Reading a nanobody interface on toxin HigB-2

A tryptophan sits on a helix of the toxin HigB-2, flanked by a glutamate and a lysine and close to the chain's first strand. This target, possibly one domain of a larger protein, comes from Omnitrophica bacterium RIFCSPHIGHO2_02_FULL_51_18, and the binder is a 118-residue nanobody. Every structure and effect described here comes from a computed prediction, with nothing measured.

Target sequence: MQFIETTVFTKLICELLSEKEYWGLQTALAGNPKAGDLIPGGRGLRKIRWRSGKKGKGKSGGIRVIYYCFSTERLYMIYAYEKSKQGDLTKHQLKVLSAYVVKGVL

Starting nanobody: QVQLVEYGGGSVQAGGYLRLSCVASGSTSGINRMGWYRQAPGKERELVASINNRGGIDYADSVKGRFTISRDNAKNTVYLQMNSLKPEDTAVYYCAALTKGRIQILYWGQGTQVTVSS

This is the structural model for those sequences.
């Protein structure tokens, strides 16, 4: 199973999850690559909820991870954000992230 | 490519002990985290213990105080000392390894059976 990170994802995930928590997410996705919900209009992007135990985040600490399941053996880790700071992706963000997947994956 | 081979599985009575080892071979320099998962019949694979290159260790609550994970970097080997074994510990134990970098690859071993009789 490959987890291919965008540059922005790498920075965000280090801020949002501990190494342990990210390992937990990766192994959960390895067991079920399609665990995340398809995002309407996302051209195959999926959103999965994950909890952060980082200081100040553990109590309200839902994060959203945006990824693309290319195959059962290859996931593209695209974006991440805190639920408390953002409910859903904006239409602009979704358009940009979807375009990266189309150009970078295909 | 990384290959993982588990050793040390077997049958033991409750209260006994076993020591598992997992030997990594191939392109092992990129490995950041290694660990043990287990799967009992009809259940999902679950974390037992993991260790990273910086000595960070994690245990499942169900094994804390009974199991100890350790690593021998010179041999690319991770160990799981299992003490005070219970019938509930009966499972296939899988070694896992995760590489570091922008492309991270998760590898699994073939598994080794551990059976704990009451």
């Amino acid at each position: 199973m490959q987890f291919i990170e965008t540059t922005v994802f790498t920075k965000l995930i280090c801020e949002l999850l501990s190494e342990k928590e990210y390992w937990g997410l990766q192994t959960a996705l390895a067991g079920n690559p399609k665990a995340g919900d398809l995002i309407p209009g996302g051209r195959g992007l999926r959103k999965i909820r994950w909890r952060s135990g980082k200081k100040g985040k553990g109590k309200s600490g839902g994060i959203r991870v945006i990824y693309y399941c290319f195959s059962t053996e290859r996931l593209y880790m695209i974006y991440a954000y805190e639920k408390s700071k953002q409910g859903d992706l904006t239409k602009h963000q979704l358009k940009v992230l979807s375009a990266y997947v189309v150009k970078g994956v295909l | 490519q990384v290959q993982l081979v588990e050793y040390g599985g077997g049958s033991v009575q409750a209260g006994g002990y076993l020591r598992l080892s997992c030997v990594a071979s191939g392109s092992t320099s990129g490995i950041n985290r290694m660990g043990w998962y287990r799967q009992a019949p009809g259940k999902e694979r679950e974390l037992v213990a993991s260790i990273n290159n910086r000595g960070g260790i994690d245990y499942a609550d169900s094994v804390k105080g009974r199991f100890t994970i350790s690593r021998d970097n010179a041999k690319n080997t991770v160990y799981l000392q299992m003490n005070s074994l219970k019938p509930e510990d009966t499972a296939v134990y899988y070694c896992a390894a995760l590489t570091k970098g922008r492309i991270q690859i998760l590898y699994w071993g073939q598994g080794t059976q551990v059976t704990v009789s009451s």

Residues are numbered sequentially along each chain, without an antibody numbering scheme. At the start, the target's Trp23 touches the binder's Arg33, Tyr37, Leu98 and Leu106. Target Glu19 meets binder Asn32, Arg33 and Asn52, while the binder's CDR3 loop pairs backbone to backbone with the target strand from Met1 to Glu5. Each step makes one or two substitutions in the running best and is compared with it.

1. If D58Q and I103V are made, would you predict a stronger or weaker binder? Stronger. In CDR2, Gln58 still lies against target Lys20 but gives up the salt bridge that Asp58 made. In CDR3, the smaller Val103 keeps the contact with target Ile4. Binder Ser50 and Ala96 now also reach Trp23, so a closer fit there may outweigh the lost charge pair. Neither substitution can be credited alone, and both carry forward.

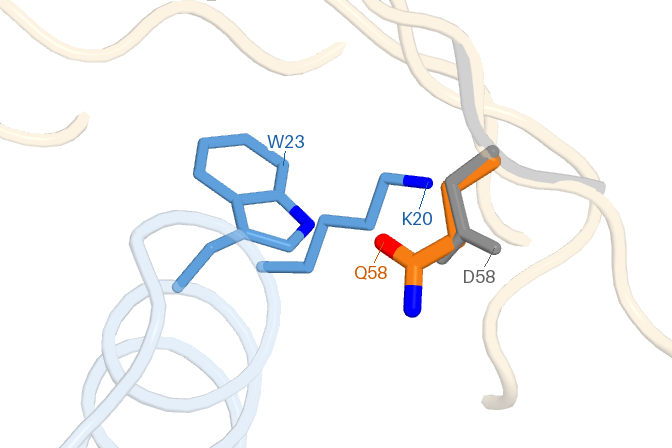
D58Q is shown with target Lys20 and Trp23, with the old side chain in gray, the new one in orange and target residues in blue. Here and below, any dashes link polar atoms that lie close in one sampled model; the text follows the consensus of the predictions, so the two can differ.

2. What are R33D and N52D likely to do to predicted binding? Diminish it sharply, and the model can no longer place the binder reliably. Arg33 in CDR1 makes a salt bridge with target Glu19 and leans on Trp23, while Asn52 in CDR2 hydrogen-bonds to Glu19. Two new negative charges beside that glutamate plausibly repel it. The pair is dropped.

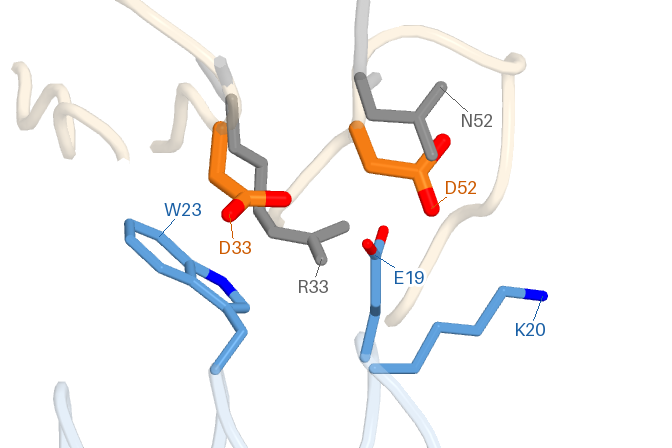
R33D and N52D are shown with target Glu19, Lys20 and Trp23.

3. Does I105V make this a better binder in the prediction? No, it is about the same. Ile105 in CDR3 only grazes target Met1 and Gln2. Valine settles against Gln2, and binder Arg102 picks up a contact with Thr7, without evident benefit. The running best keeps isoleucine.

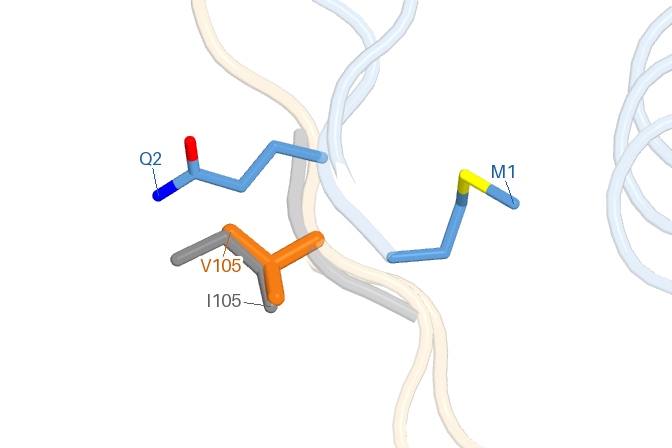
I105V is shown with target Met1 and Gln2.

4. In what direction, if any, does L98T move predicted binding? Steeply downward, leaving no dependable model of the complex. Leu98 in CDR3 rests against target Trp23 and Gln26. Threonine is shorter and more polar, and probably cannot cover the tryptophan's broad ring as well. Leucine stays.

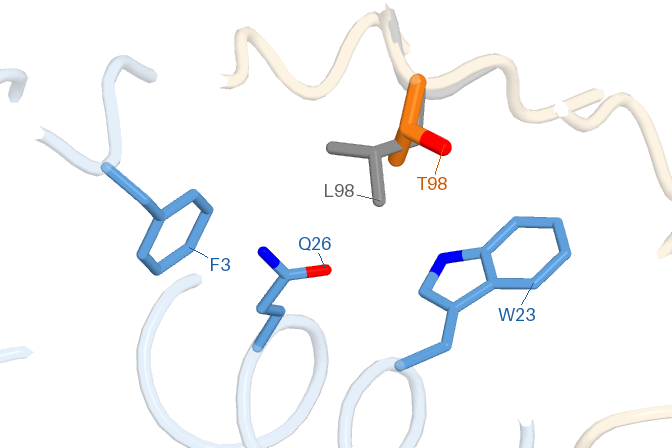
L98T is shown with target Phe3, Trp23 and Gln26.

5. With R33F and R102Y, would you expect a stronger or weaker binder? Weaker, and its placement is uncertain. Phenylalanine cannot reproduce Arg33's salt bridge with target Glu19. Arg102 in CDR3 pairs with the backbone of target Glu5, lies against that residue and hydrogen-bonds to Thr7, but what tyrosine does there cannot be read from this model. Neither is kept.

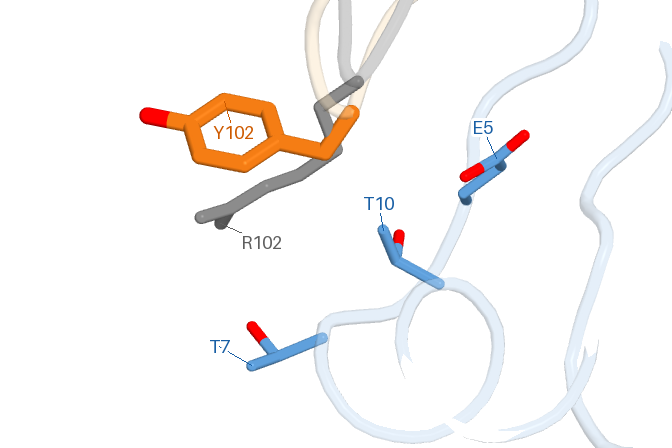
R102Y is shown with target Glu5, Thr7 and Thr10.

6. What is R102K likely to do to modelled binding? Next to nothing. Lysine preserves the backbone hydrogen bond with target Glu5 and the hydrogen bond to Thr7, losing only the packing against Glu5. Another long, positive side chain seems to serve about equally well. Arginine remains in the running best.

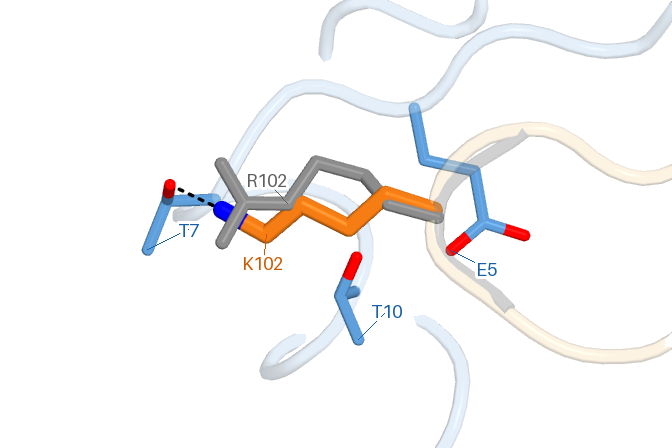
R102K is shown with target Glu5, Thr7 and Thr10.

7. Do R33Q and Q58D make a better binder, as computed? No, a worse one. Gln33 still touches target Trp23 but has no salt bridge with Glu19, while Asp58 restores the original bridge to Lys20. Binder Trp108 reaches Thr27, and Ser50 leaves Trp23. The trade suggests that the two salt bridges are not interchangeable, and it is discarded.

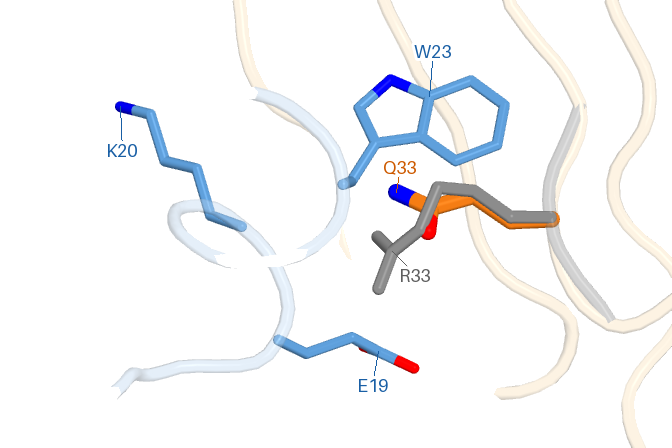
R33Q is shown with target Glu19, Lys20 and Trp23.

8. Which way, if any, do R33N and S50H move predicted binding? Downward. Asn33 and His50, the latter in CDR2, both touch target Trp23, as their predecessors do. However, the salt bridge with Glu19 disappears, and binder Leu106 loses touch with Trp23. The missing charge, the bulkier histidine or both could be responsible. Neither goes forward.

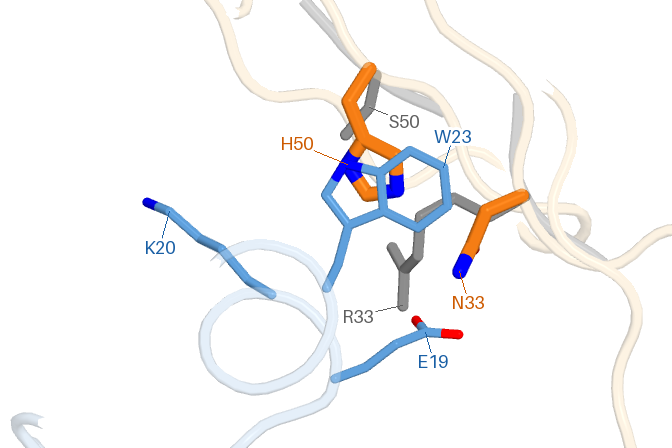
R33N and S50H are shown with target Glu19, Lys20 and Trp23.

9. If R102Y is made alone, would you predict a stronger or weaker binder? Weaker. The backbone hydrogen bond with target Glu5 survives, but the packing against Glu5 and the hydrogen bond to Thr7 do not. Since lysine also loses that packing at no evident cost, the Thr7 bond or the positive charge is the likelier explanation. Arginine stays.

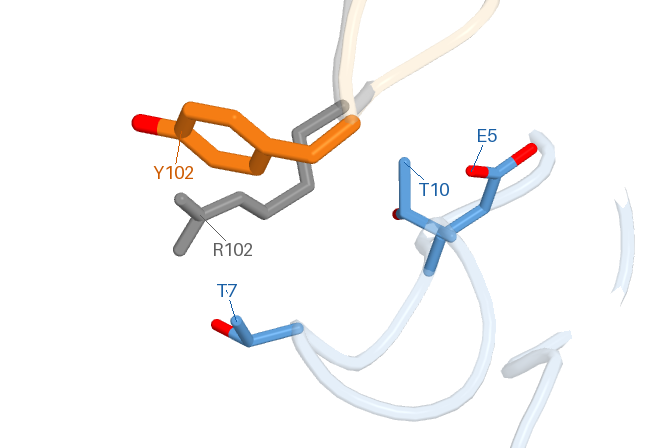
R102Y is shown with target Glu5, Thr7 and Thr10.

10. What is Q104H likely to do to predicted affinity? Diminish it. Gln104 in CDR3 pairs with the backbone of target Phe3 and hydrogen-bonds to both Glu5 and Gln26, linking strand and helix. Histidine keeps the Phe3 and Glu5 bonds and lies against Glu5, but misses Gln26. Binder Val103 gains a contact with Gln2, while Arg102 loses its backbone bond with Glu5. The rigid ring may disturb the strand pairing, and glutamine is retained.

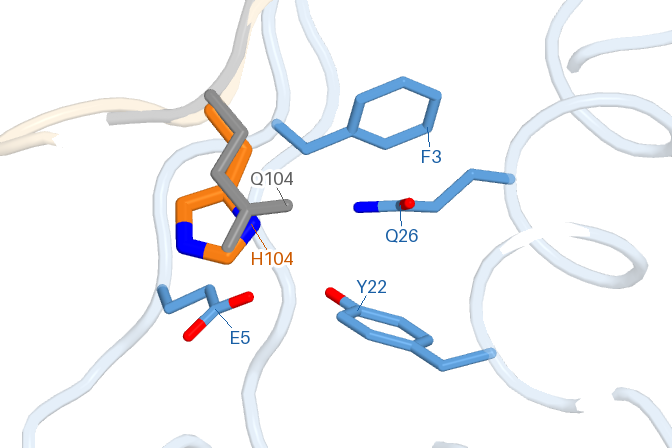
Q104H is shown with target Phe3, Glu5, Tyr22 and Gln26.

11. Does R33S make this a better binder in the model? No, a worse one. Serine still touches target Trp23, but it is short and uncharged, and the salt bridge with Glu19 is gone. With no second substitution involved, this is the clearest sign that arginine's charge and reach matter. Arg33 stays.

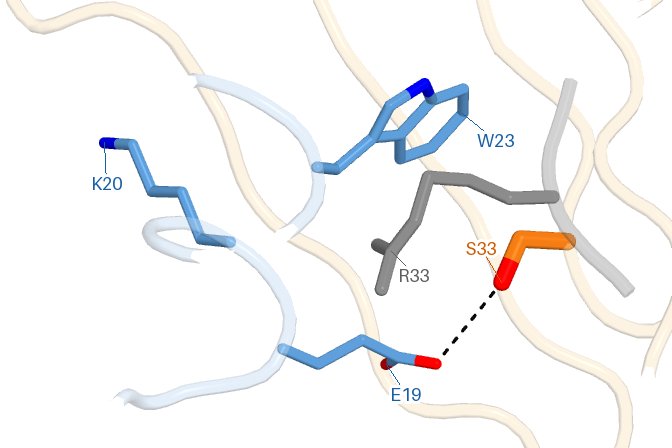
R33S is shown with target Glu19, Lys20 and Trp23.

12. In what direction, if any, does N52Y move computed binding? Downward. Tyrosine lies against target Glu19 without making asparagine's hydrogen bond. Binder Asn32 loses its own bond to Glu19 and Ser50 leaves Trp23, although Ile105 settles against Gln2. The large ring probably unsettles the polar group around the glutamate. It is not kept.

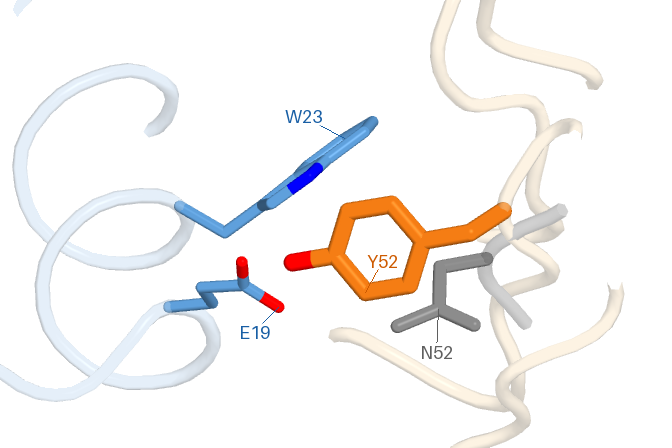
N52Y is shown with target Glu19 and Trp23.

13. Given R33G and L98N, would you expect a stronger or weaker binder? Much weaker, with no trustworthy placement on the target. Glycine removes the side chain that reaches target Glu19 and Trp23, and asparagine puts a polar amide where leucine meets Trp23 and Gln26. Stripping two of the tryptophan's partners at once may explain the drop. Both are discarded.

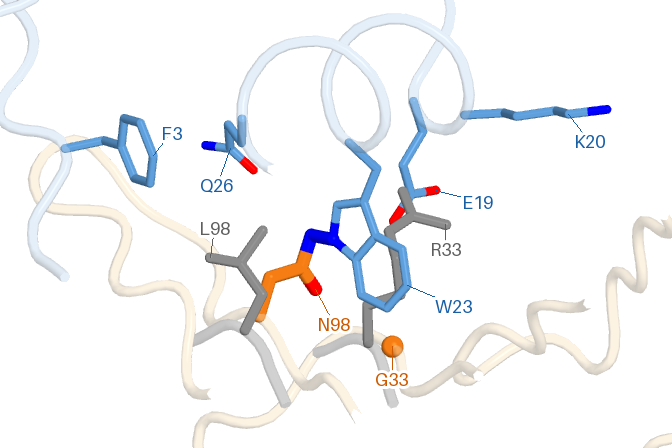
L98N and R33G are shown with target Phe3, Glu19, Lys20, Trp23 and Gln26.

14. What are N53S and I105T likely to do to predicted binding? Enhance it. Position 53 in CDR2 makes no consistent target contact with either side chain. Thr105 rests against target Gln2, which isoleucine only brushes, and binder Val103 now touches Gln2 too. Threonine's hydroxyl may suit this polar neighbor, but valine reaches it without benefit in step 3, and Ser53 could contribute indirectly. Both join the running best.

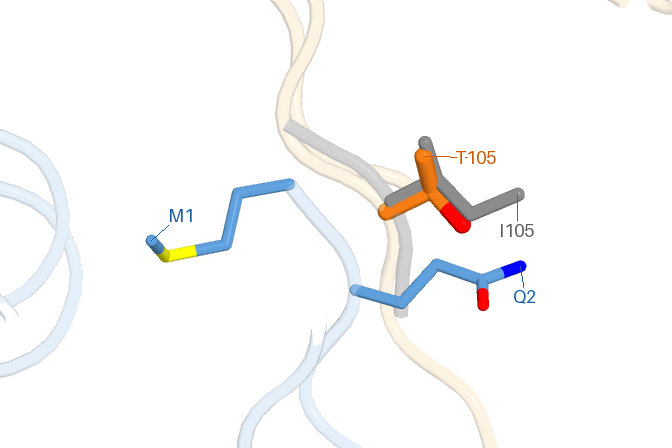
I105T is shown with target Met1 and Gln2.

15. Does I57L make a better binder, by prediction? Yes, it does. Ile57 in CDR2 hydrogen-bonds through its backbone to target Lys20, whereas Leu57 makes only glancing contact with it. The contacts do not explain the gain. Leucine carries forward.

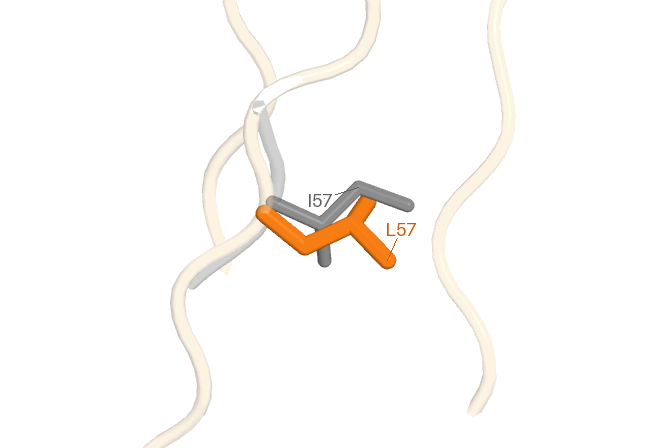
I57L is shown with no target residue close enough to be drawn.

16. Which way, if any, does M34Q move modelled binding? Downward. Neither side chain at this CDR1 position holds a contact with the target. Next door, Arg33 stops lying against target Glu19 and Lys20, while Asn52 gains packing against Glu19. Position 34 typically faces the nanobody's core, so a polar replacement may shift the support beneath Arg33. Methionine stays.

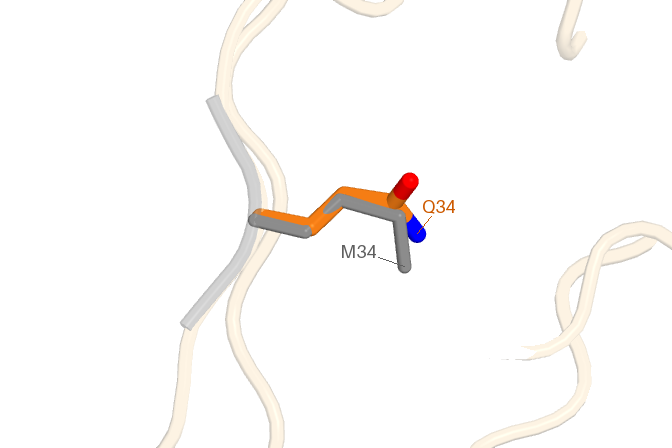
M34Q is shown with no target residue close enough to be drawn.

17. If G101R is made, would you predict a stronger or weaker binder? Much weaker. Gly101 in CDR3 just skims target Glu5, whereas arginine makes a salt bridge with it and lies against Glu5, Thr10 and Tyr22. Binder Asn52 also gains packing against Glu19. Yet Arg33 loses touch with Lys20, Leu98 with Gln26, and Val103 with Gln2. The loop may need glycine's small size or flexibility to seat properly, so added contacts can mislead. Glycine is retained.

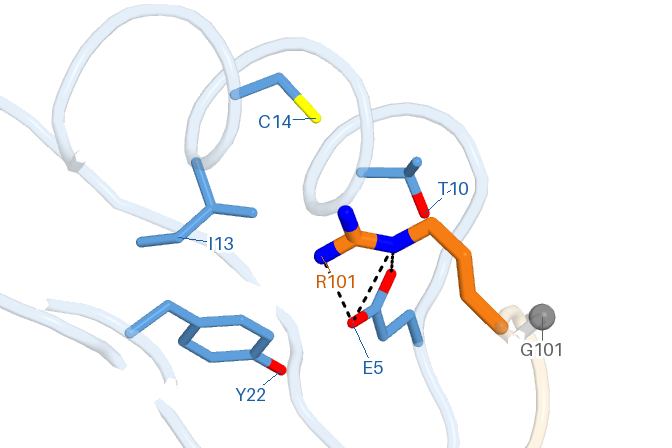
G101R is shown with target Glu5, Thr10, Ile13, Cys14 and Tyr22.

18. What are L98V and V103Y likely to do to computed binding? Diminish it. Val98 keeps the contact with target Trp23 but falls short of Gln26, and Tyr103 keeps Ile4 but loses Gln2. Binder Trp108 gains a contact with Thr27. Each substituted position loses a partner, so either could account for the decline. Neither is kept.

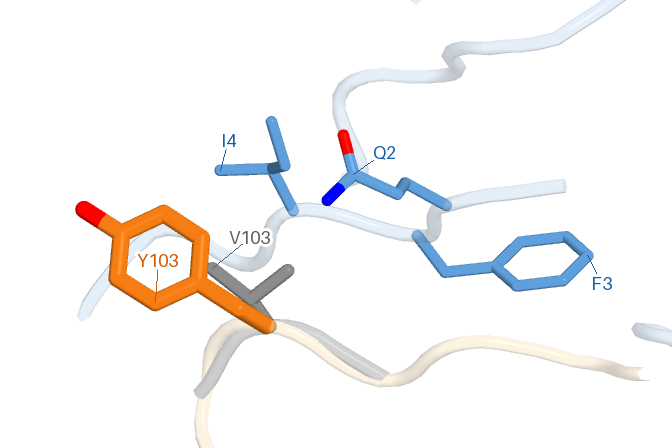
V103Y is shown with target Gln2, Phe3 and Ile4.

19. Does G56S make this a better binder in the prediction? Yes, it does. Gly56 in CDR2 has no lasting target contact, and serine only brushes target Lys20. So light a touch explains little, though serine might steady the loop. The substitution is kept.

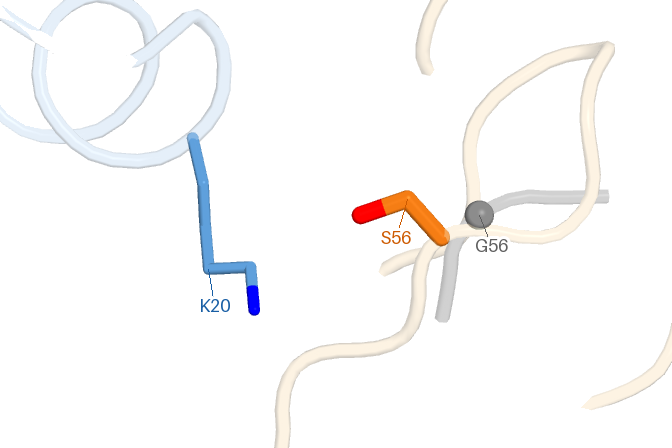
G56S is shown with target Lys20.

The best design overall is the one from step 19, carrying N53S, G56S, I57L, D58Q, I103V and I105T. It is predicted to bind far better than the starting nanobody, and its interface is modelled with confidence. In that model, Leu57 makes the backbone hydrogen bond to target Lys20 seen earlier with isoleucine.

Final nanobody: QVQLVEYGGGSVQAGGYLRLSCVASGSTSGINRMGWYRQAPGKERELVASINSRGSLQYADSVKGRFTISRDNAKNTVYLQMNSLKPEDTAVYYCAALTKGRVQTLYWGQGTQVTVSS

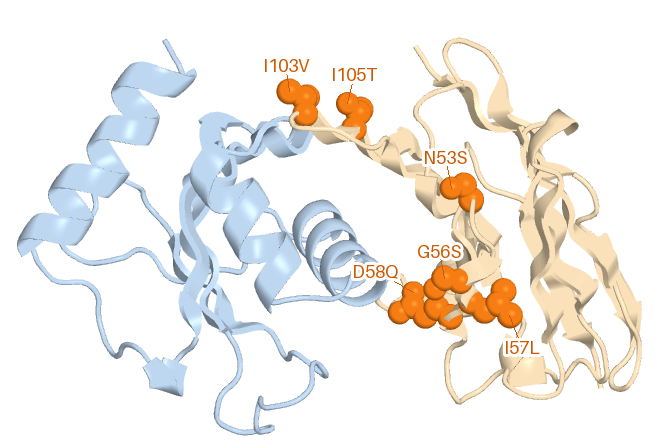
The whole final complex is shown with the target in pale blue, the binder in pale orange and the side chains that differ from the start as orange spheres.

On the target's helix, the predictions favor a binder that surrounds Trp23 and complements Glu19. Leucine at binder position 98 supplies a nonpolar side chain long enough to reach both Trp23 and Gln26. Tyr37, Ser50, Ala96 and Leu106 add to the cover, with Tyr37 also hydrogen-bonding to Trp23 and Thr27. For Glu19, the favored arrangement is a long, positive Arg33 with small hydrogen-bonding asparagines at 32 and 52, and nonpolar Met34 behind them. Target Lys20 appears not to need an acidic partner, and is met by Gln58 and the backbone of Leu57.

Along the target's first strand, the predictions favor backbone pairing through binder positions 102, 104 and 106. They prefer arginine or lysine at 102, a glutamine at 104 that reaches both Glu5 and Gln26, and glycine at 101, with compact Val103 and Thr105 in the best design. They argue against removing the charge at 33, adding acids near Glu19, shortening Leu98, placing rings at 52, 102 or 104, and crowding position 101 for the sake of extra contacts.